# Reshaping a nanobody against a DUF3194 protein

The target was a DUF3194 domain-containing protein from Thermofilaceae: MSRPYFDGVVDLVLQYILKRVEEELPHDPSLQVAVSISMGEDWPYEFSIEVQLDSRVYDRERLEKTVNKIIEEAVKIAEKALREKGLAPLP

The starting binder was a nanobody, numbered sequentially along its chain: EVQLVESGGGLVQPGGSLRLSCAASGGTDTDYTMGWFRQAPGKEREFVAAIYMEKGITAYADSVKGRFTISADNSKNTAYLQMNSLKPEDTAVYYCAKLRSDGSSDWGQGTLVTVSS

The predicted pose of the binder on its target:
Amino acid sequence: MSRPYFDGVVDLVLQYILKRVEEELPHDPSLQVAVSISMGEDWPYEFSIEVQLDSRVYDRERLEKTVNKIIEEAVKIAEKALREKGLAPLP
Amino acid sequence: EVQLVESGGGLVQPGGSLRLSCAASGGTDTDYTMGWFRQAPGKEREFVAAIYMEKGITAYADSVKGRFTISADNSKNTAYLQMNSLKPEDTAVYYCAKLRSDGSSDWGQGTLVTVSS
Repeated sequence: MSRPYFDGVVDLVLQYILKRVEEELPHDPSLQVAVSISMGEDWPYEFSIEVQLDSRVYDRERLEKTVNKIIEEAVKIAEKALREKGLAPLP
Repeated sequence: EVQLVESGGGLVQPGGSLRLSCAASGGTDTDYTMGWFRQAPGKEREFVAAIYMEKGITAYADSVKGRFTISADNSKNTAYLQMNSLKPEDTAVYYCAKLRSDGSSDWGQGTLVTVSS
């Protein structure tokens, strides 16, 4: 196992996603969140985030807008964190 | 310094159940996420489930959704992972982690779960 696991980045992104989902879609015990986070095998490491939301309270349009907004924010956070660790290309 | 104490791993037959616990000692904040990750031999560590302790919102990897349930007891800073309908592909070392909004994290030493007939 030689490919690095980027502990701080995945952790940061996951915590951010969960906090932001609750802020945007509060008080929904039916809310289901599926998160997939992956990293490419070689430099420059590609960072990929997938989020799916399912709710009996909020309609599909609201869920899709929320996912798109949070993914955009999370990608920026991940890219910044990777640059600070020297694991992403400079802009 | 936060210490994480994991328990509940073991050997189980396919279709069986196990319950993992992770207790965090130290700290008084509730603005953190408790998560479970797993790593099978020769594979990358992967996300399994997480719970945002303050609000109770949960997330699951697609591969465990509907079979695993994460829950929490905030008064004890403890998260639980109920694993049902276990499959051989669930075999891994399971790690708990305390994840904070500042990007810092603490990790347990892992507990082995083996699903085999």

All structures and binding effects described here were computed rather than measured, so however plausible, they remain predictions.

## Step 1: I57L

The binder's I57, in CDR2, rested against the target's V21, E22 and V33. The substitution I57L improved predicted affinity and gave the new working design.

Leucine kept those neighbors and also reached the target's L18 and L31, while the binder's R45 gained a salt bridge to target D7. Branching farther from the backbone probably let leucine fit this largely hydrophobic patch better.

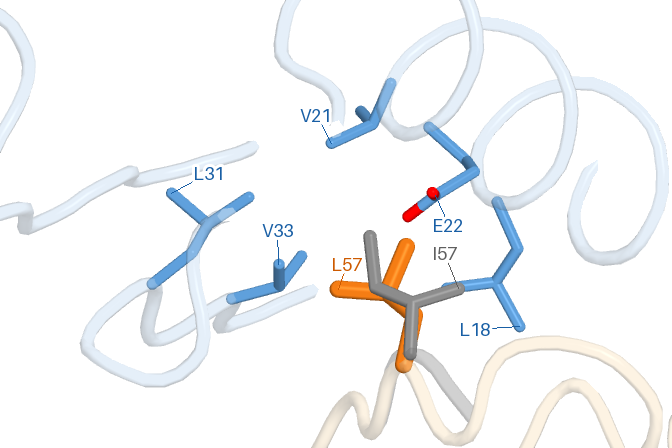
I57L beside target L18, V21, E22, L31 and V33, with the old side chain gray, the new one orange and target residues blue. Each close-up shows one of several predicted models, with close polar atoms joined by dashes; the text counts only contacts that most of the models share.

## Step 2: K55D + A59G + L99I + S105T

In CDR2, K55 lay against target E22, and A59 against L18 and V33. In CDR3, L99 touched target D11 and S105 hydrogen-bonded to it. This variant performed far worse than the working design in the predictions and was dropped.

No reliable binding position emerged. Aspartate near E22 could be repulsive, and glycine removes a hydrophobic contact, but no single substitution could be blamed.

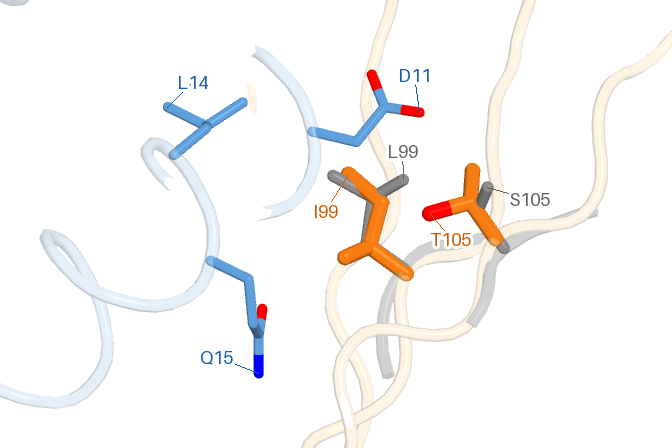
L99I and S105T laid onto the earlier design's pose, near target D11, L14 and Q15.

## Step 3: L57M

L57 sat among the target's L18, V21, E22, L31 and V33. The model indicated that L57M weakened the interface, so leucine stayed.

Methionine retained V21, E22 and L31 but lost L18 and V33. Its unbranched chain apparently filled the patch less well, despite being hydrophobic too.

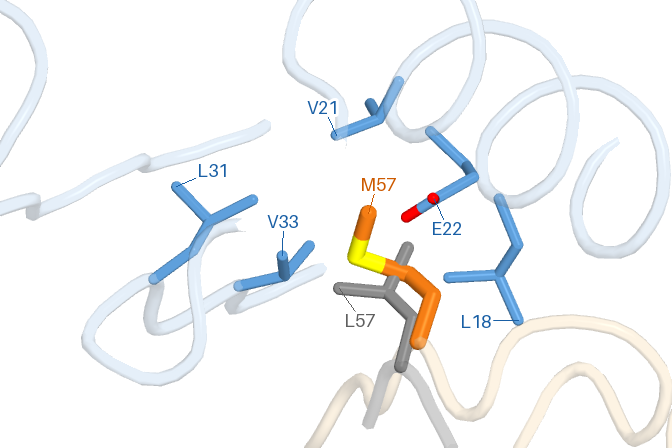
L57M with target L18, V21, E22, L31 and V33.

## Step 4: S105Y

The small hydroxyl side chain of S105 hydrogen-bonded to the target's D11. With S105Y introduced, the nanobody became a much weaker predicted binder, and serine was kept.

The complex could no longer be modelled with confidence. Tyrosine also has a hydroxyl, but carries it beyond a bulky ring, which probably did not suit the space beside D11.

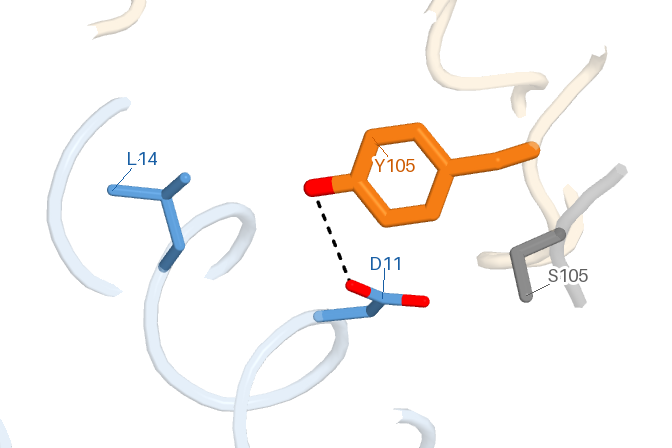
S105Y near target D11 and L14.

## Step 5: A50F + K55D + R100T + S105R

In CDR2, A50 touched target L14 and K55 touched E22. In CDR3, R100 grazed target Q15 and S105 bonded to D11. Together, these substitutions sharply reduced predicted affinity and were discarded.

The binder's placement became uncertain. Arginine might seem a natural partner for D11, but enlarging both A50 and S105 may have crowded the interface, and K55D again put an acid near E22.

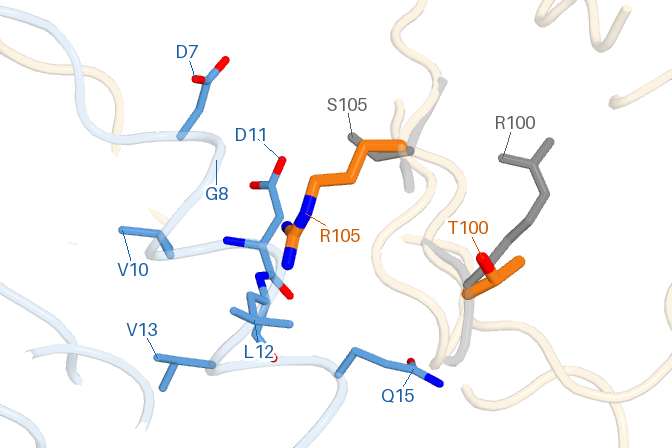
S105R and R100T superimposed on the earlier design's pose, with target residues including D7, D11, L12 and Q15.

## Step 6: T33S

T33, in CDR1, hydrogen-bonded to Q15 on the target's helix. The T33S variant outperformed the working design in the predictions and replaced it.

Serine preserved the bond. Elsewhere, the binder's L99 gained contact with target L14, and its R45 lost the salt bridge to D7. Removing threonine's methyl group may have let the binder settle more comfortably against the helix.

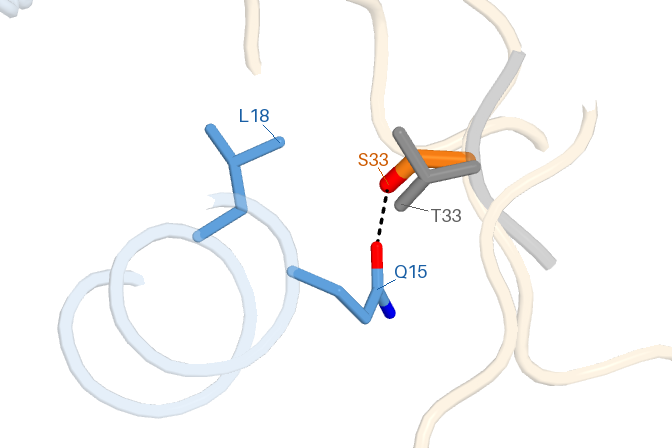
T33S beside target Q15 and L18.

## Step 7: S33M

S33 now supplied that hydrogen bond to target Q15. According to the model, S33M weakened the interface, and the working design kept serine.

Methionine leaned on the target's Q15 and L18 without the hydrogen bond. The binder's R45 shifted from target Y5 to D7, F37 met D11, and L99 lost L14. The extra bulk seems to have rearranged the interface without making up for the missing hydroxyl.

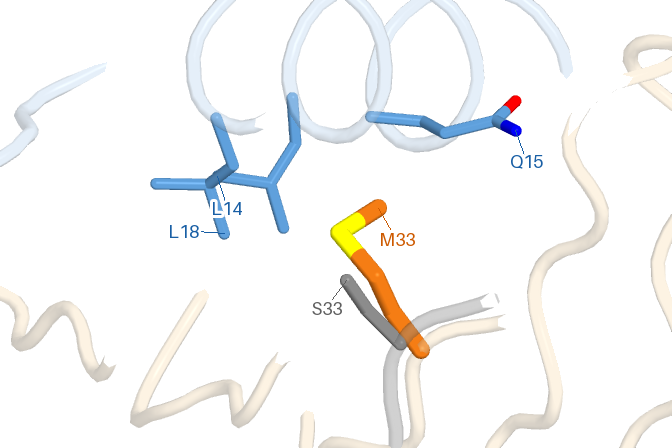
S33M with target L14, Q15 and L18.

## Step 8: Y32S + Y52H + S101R + S105K

Y32 in CDR1 brushed target Q15, and Y52 in CDR2 lay against K19 and E22. In CDR3, S101 and S105 hydrogen-bonded to target Q15 and D11, respectively. Once these substitutions were in, predicted binding became far weaker, and none was retained.

There was no dependable pose to inspect. Shrinking both tyrosines or replacing the serines with long, charged side chains could each have contributed.

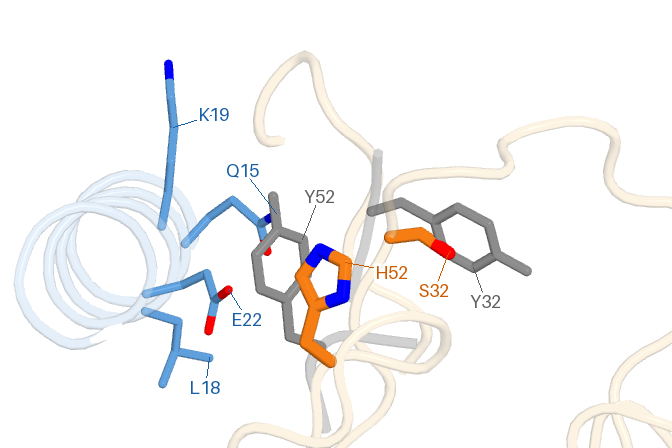
Y52H and Y32S near target Q15, L18, K19 and E22.

## Step 9: E54K + L57R + A59M + S101G

The binder's E54 had no stable target contact. L57 occupied the patch around target L18, E22 and L31, A59 touched V33, and S101 bonded to Q15. This combination raised predicted affinity and became the working design.

R57 still lay along the target's L18, E22 and L31, adding a salt bridge to E22 and a hydrogen bond to the D28 backbone. M59 reached target L14, I17, L18, V33 and V35, between helix and strand. The binder's Y52 also gained L18, and K65 paired with target D54. K54 remained unengaged, G101 only skimmed target L12 and Q15, and L99 lost L14.

Arginine's charge and methionine's hydrophobic reach were plausible sources of the gain, though this step could not separate them from the other substitutions.

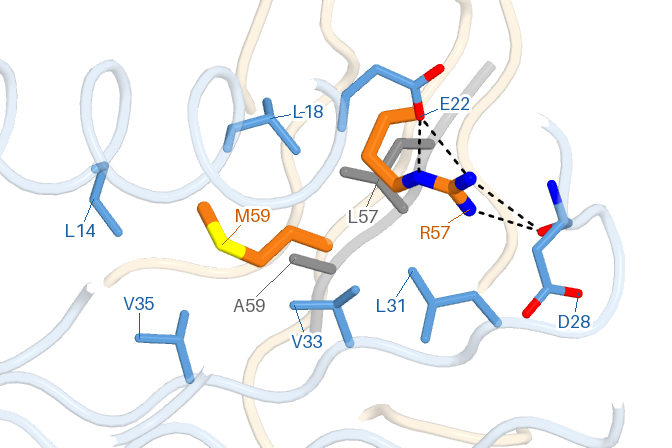
L57R and A59M with target L14, L18, E22, D28, L31, V33 and V35.

## Step 10: D102Y

D102, in CDR3, made only glancing contact with target L12. The D102Y variant was predicted to perform on par with the working design, which stayed unchanged.

Tyrosine scarcely touched L12 either, suggesting that this position was too peripheral for a ring to help.

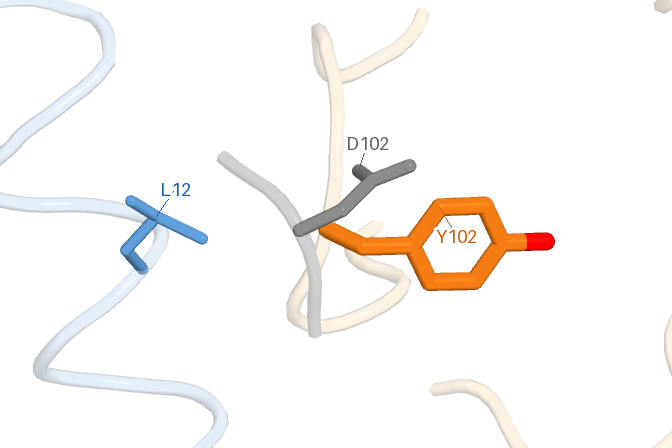
D102Y near target L12.

## Step 11: R57Q

R57 touched target L18 and L31, paired with E22 and bonded to the D28 backbone. In the model, R57Q weakened the interface, so arginine remained.

Glutamine still touched L18 and E22, but the salt bridge, backbone bond and L31 contact disappeared. This lone substitution suggested that arginine's length and charge mattered in ways a shorter, neutral amide could not match.

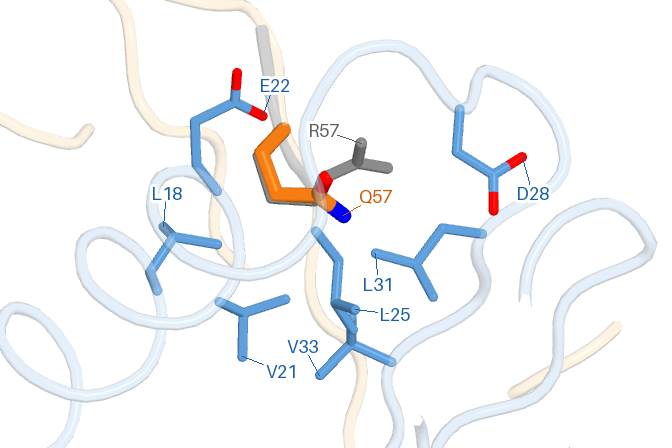
R57Q with target residues including L18, E22, D28 and L31.

## Step 12: S33T + R57T + M59A + G101S

S33 bonded to target Q15, R57 engaged E22 and D28, M59 filled the space between helix and strand, and G101 skimmed L12 and Q15. With these substitutions, the nanobody became a far weaker predicted binder, and the variant was set aside.

T33 kept the Q15 bond, and S101 made only faint contacts. T57 was left with a hydrogen bond to E22, and A59 with just L18 and V33. The binder's F37, F47 and Y52 lost target L14, V35 and L18, respectively, although R45 regained D7. Thinner hydrophobic packing and the lost E22 salt bridge probably both counted.

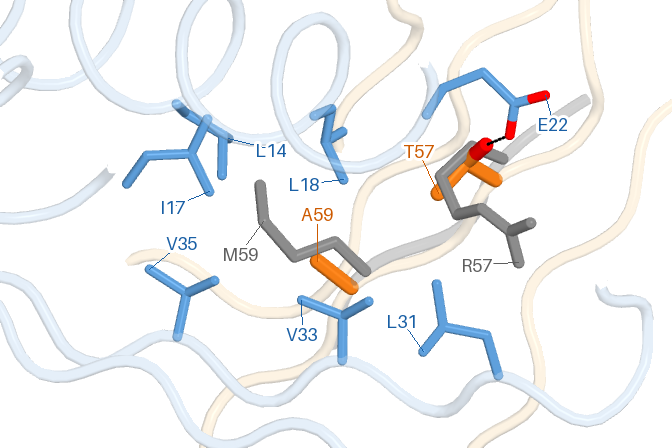
R57T and M59A with target residues including L14, L18, E22, V33 and V35.

## Step 13: S33D

The hydroxyl of S33 was bonded to target Q15. S33D caused a large drop in predicted affinity and was not kept.

The model found no convincing arrangement for the complex. Aspartate can accept hydrogen bonds, but burying its charge near the target's L14 and L18 would probably be costly.

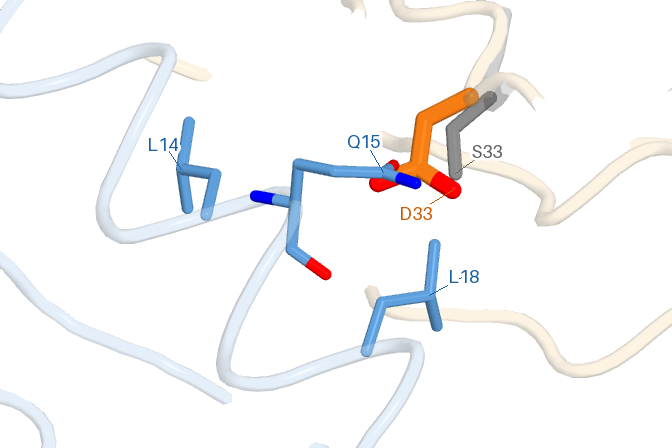
S33D placed on the earlier design's pose, beside target L14, Q15 and L18.

## Step 14: T30D + T58P + M59A + G101S

T30 in CDR1 had no lasting target contact, while T58 in CDR2 grazed target L18 and V33. M59 sat between helix and strand, and G101 lightly touched L12 and Q15. This variant fared worse than the working design in the predictions and was dropped.

D30 stayed unengaged, P58 only brushed V33, and S101 restored a Q15 hydrogen bond. A59 held only V33, and the binder's Y52 and R57 both lost L18. Reduced packing likely outweighed the restored bond and a few new contacts elsewhere.

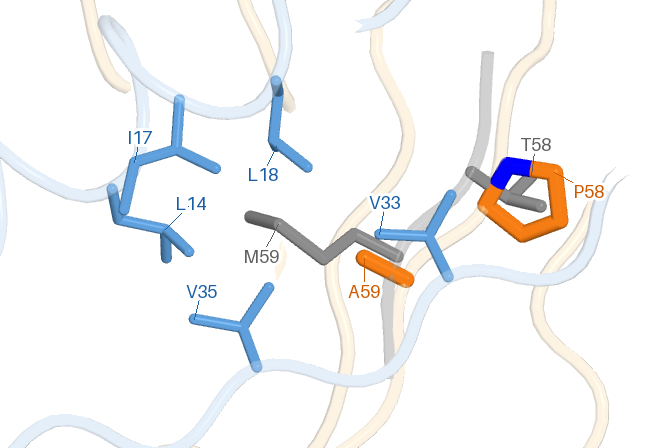
M59A and T58P with target L14, I17, L18, V33 and V35.

## Step 15: Y32F + Y52S + L99W + R100K

Y32 and R100 both grazed target Q15, Y52 lay across L18, K19 and E22, and L99 touched D11. The model suggested that this set greatly weakened the interface, so the working design stood.

No trustworthy pose was obtained. Losing the Y52 ring or forcing in a bulky tryptophan seemed likelier causes than the milder substitutions, but neither was tested alone.

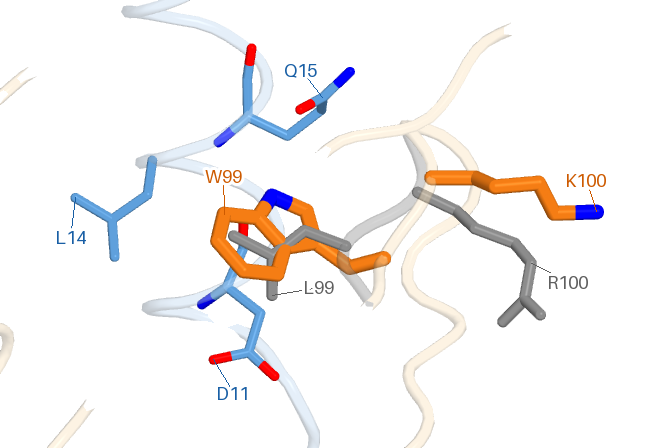
L99W and R100K overlaid on the earlier design's pose, near target D11, L14 and Q15.

## Step 16: T58P + M59A + L99F + D102S

T58 brushed target L18 and V33 beside the extensively packed M59, while L99 touched D11 and D102 grazed L12. With this set introduced, predicted binding was neither clearly tighter nor weaker, and the working design was retained.

A59 again held only V33, and P58 and S102 made minimal contact. F99, however, spread across the target's D11, L14, Q15 and L18. Since T58P + M59A also appeared in the weaker variant of step 14, the ring may have offset lost packing, though other substitutions differed too.

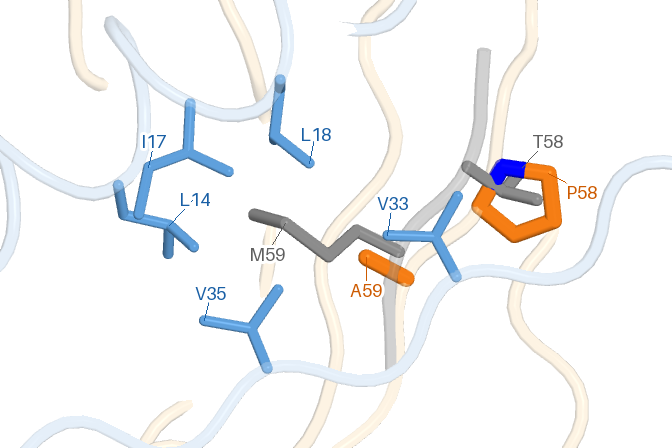
M59A and T58P beside target L14, I17, L18, V33 and V35.

## Step 17: A50I + L99R + R100K + S105R

A50 lightly touched target L18 and R100 brushed Q15, while L99 and S105 both engaged D11. These substitutions lowered predicted affinity drastically and were discarded.

The binder had no well-defined position on the target. Although D11 is acidic, the new arginines may have been too large to fit around it, and A50I added further bulk.

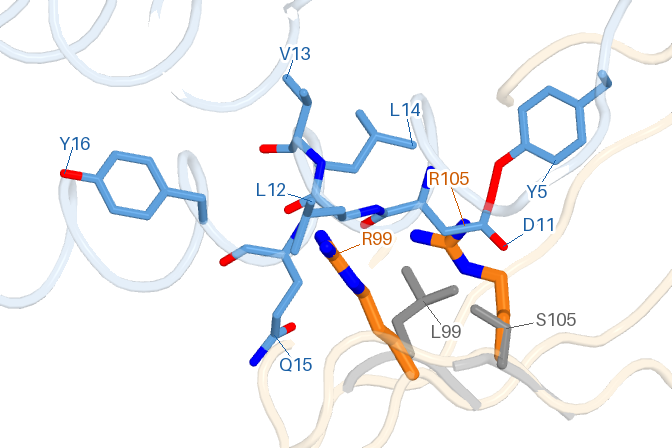
L99R and S105R laid onto the earlier design's pose, with target residues including Y5, D11, L14 and Q15.

## Step 18: D31G

D31, in CDR1, formed a salt bridge with the target's K19. The D31G variant performed far worse than the working design in the predictions, so aspartate stayed.

No credible complex resulted. Glycine removed the charged partner for K19 and may also have loosened the loop.

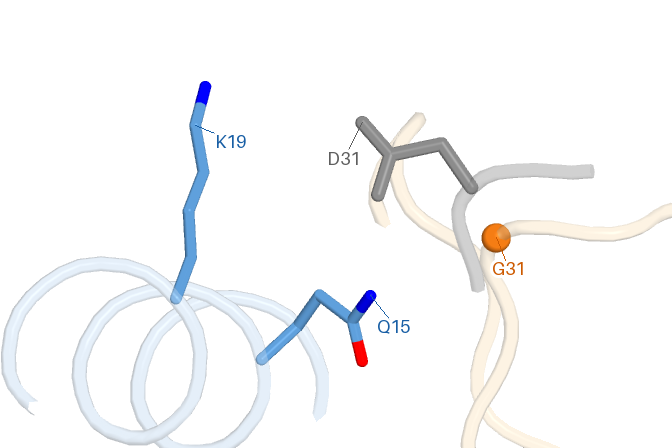
D31G near target Q15 and K19.

## The final design

The best design came from step 9. It differed from the start by T33S + E54K + I57R + A59M + S101G and was predicted to bind far better, with a confidently modelled interface.

Its sequence was: EVQLVESGGGLVQPGGSLRLSCAASGGTDTDYSMGWFRQAPGKEREFVAAIYMKKGRTMYADSVKGRFTISADNSKNTAYLQMNSLKPEDTAVYYCAKLRGDGSSDWGQGTLVTVSS

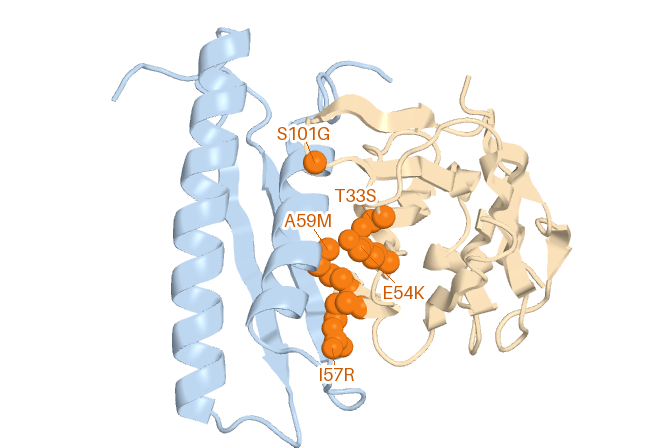
The final complex, with the target pale blue, the binder pale orange and side chains that differ from the start as orange spheres.

## What this target wants

The predictions favored covering the target's hydrophobic surface around L14, I17, L18, V33 and V35. The binder's long, nonpolar M59 did this alongside F37, F47 and Y52, while Y60 made backbone hydrogen bonds to the V33 and V35 strand. Phenylalanine at binder position 99 also reached this surface, but its benefit remained unproven.

Around that core, the predictions favored complementary charges: an acid at binder position 31 for target K19, and arginine at 57 for E22 and the D28 backbone. Binder positions 33 and 105 did best with serine, whose small hydroxyl served target Q15 and D11.

The changes to avoid, by these predictions, were bulk or charge at 33, a large side chain at 105, glutamine in place of R57, and loss of the acid at 31. Shrinking Y52 or M59 and making K55 acidic also looked risky, although these were tried only in combinations.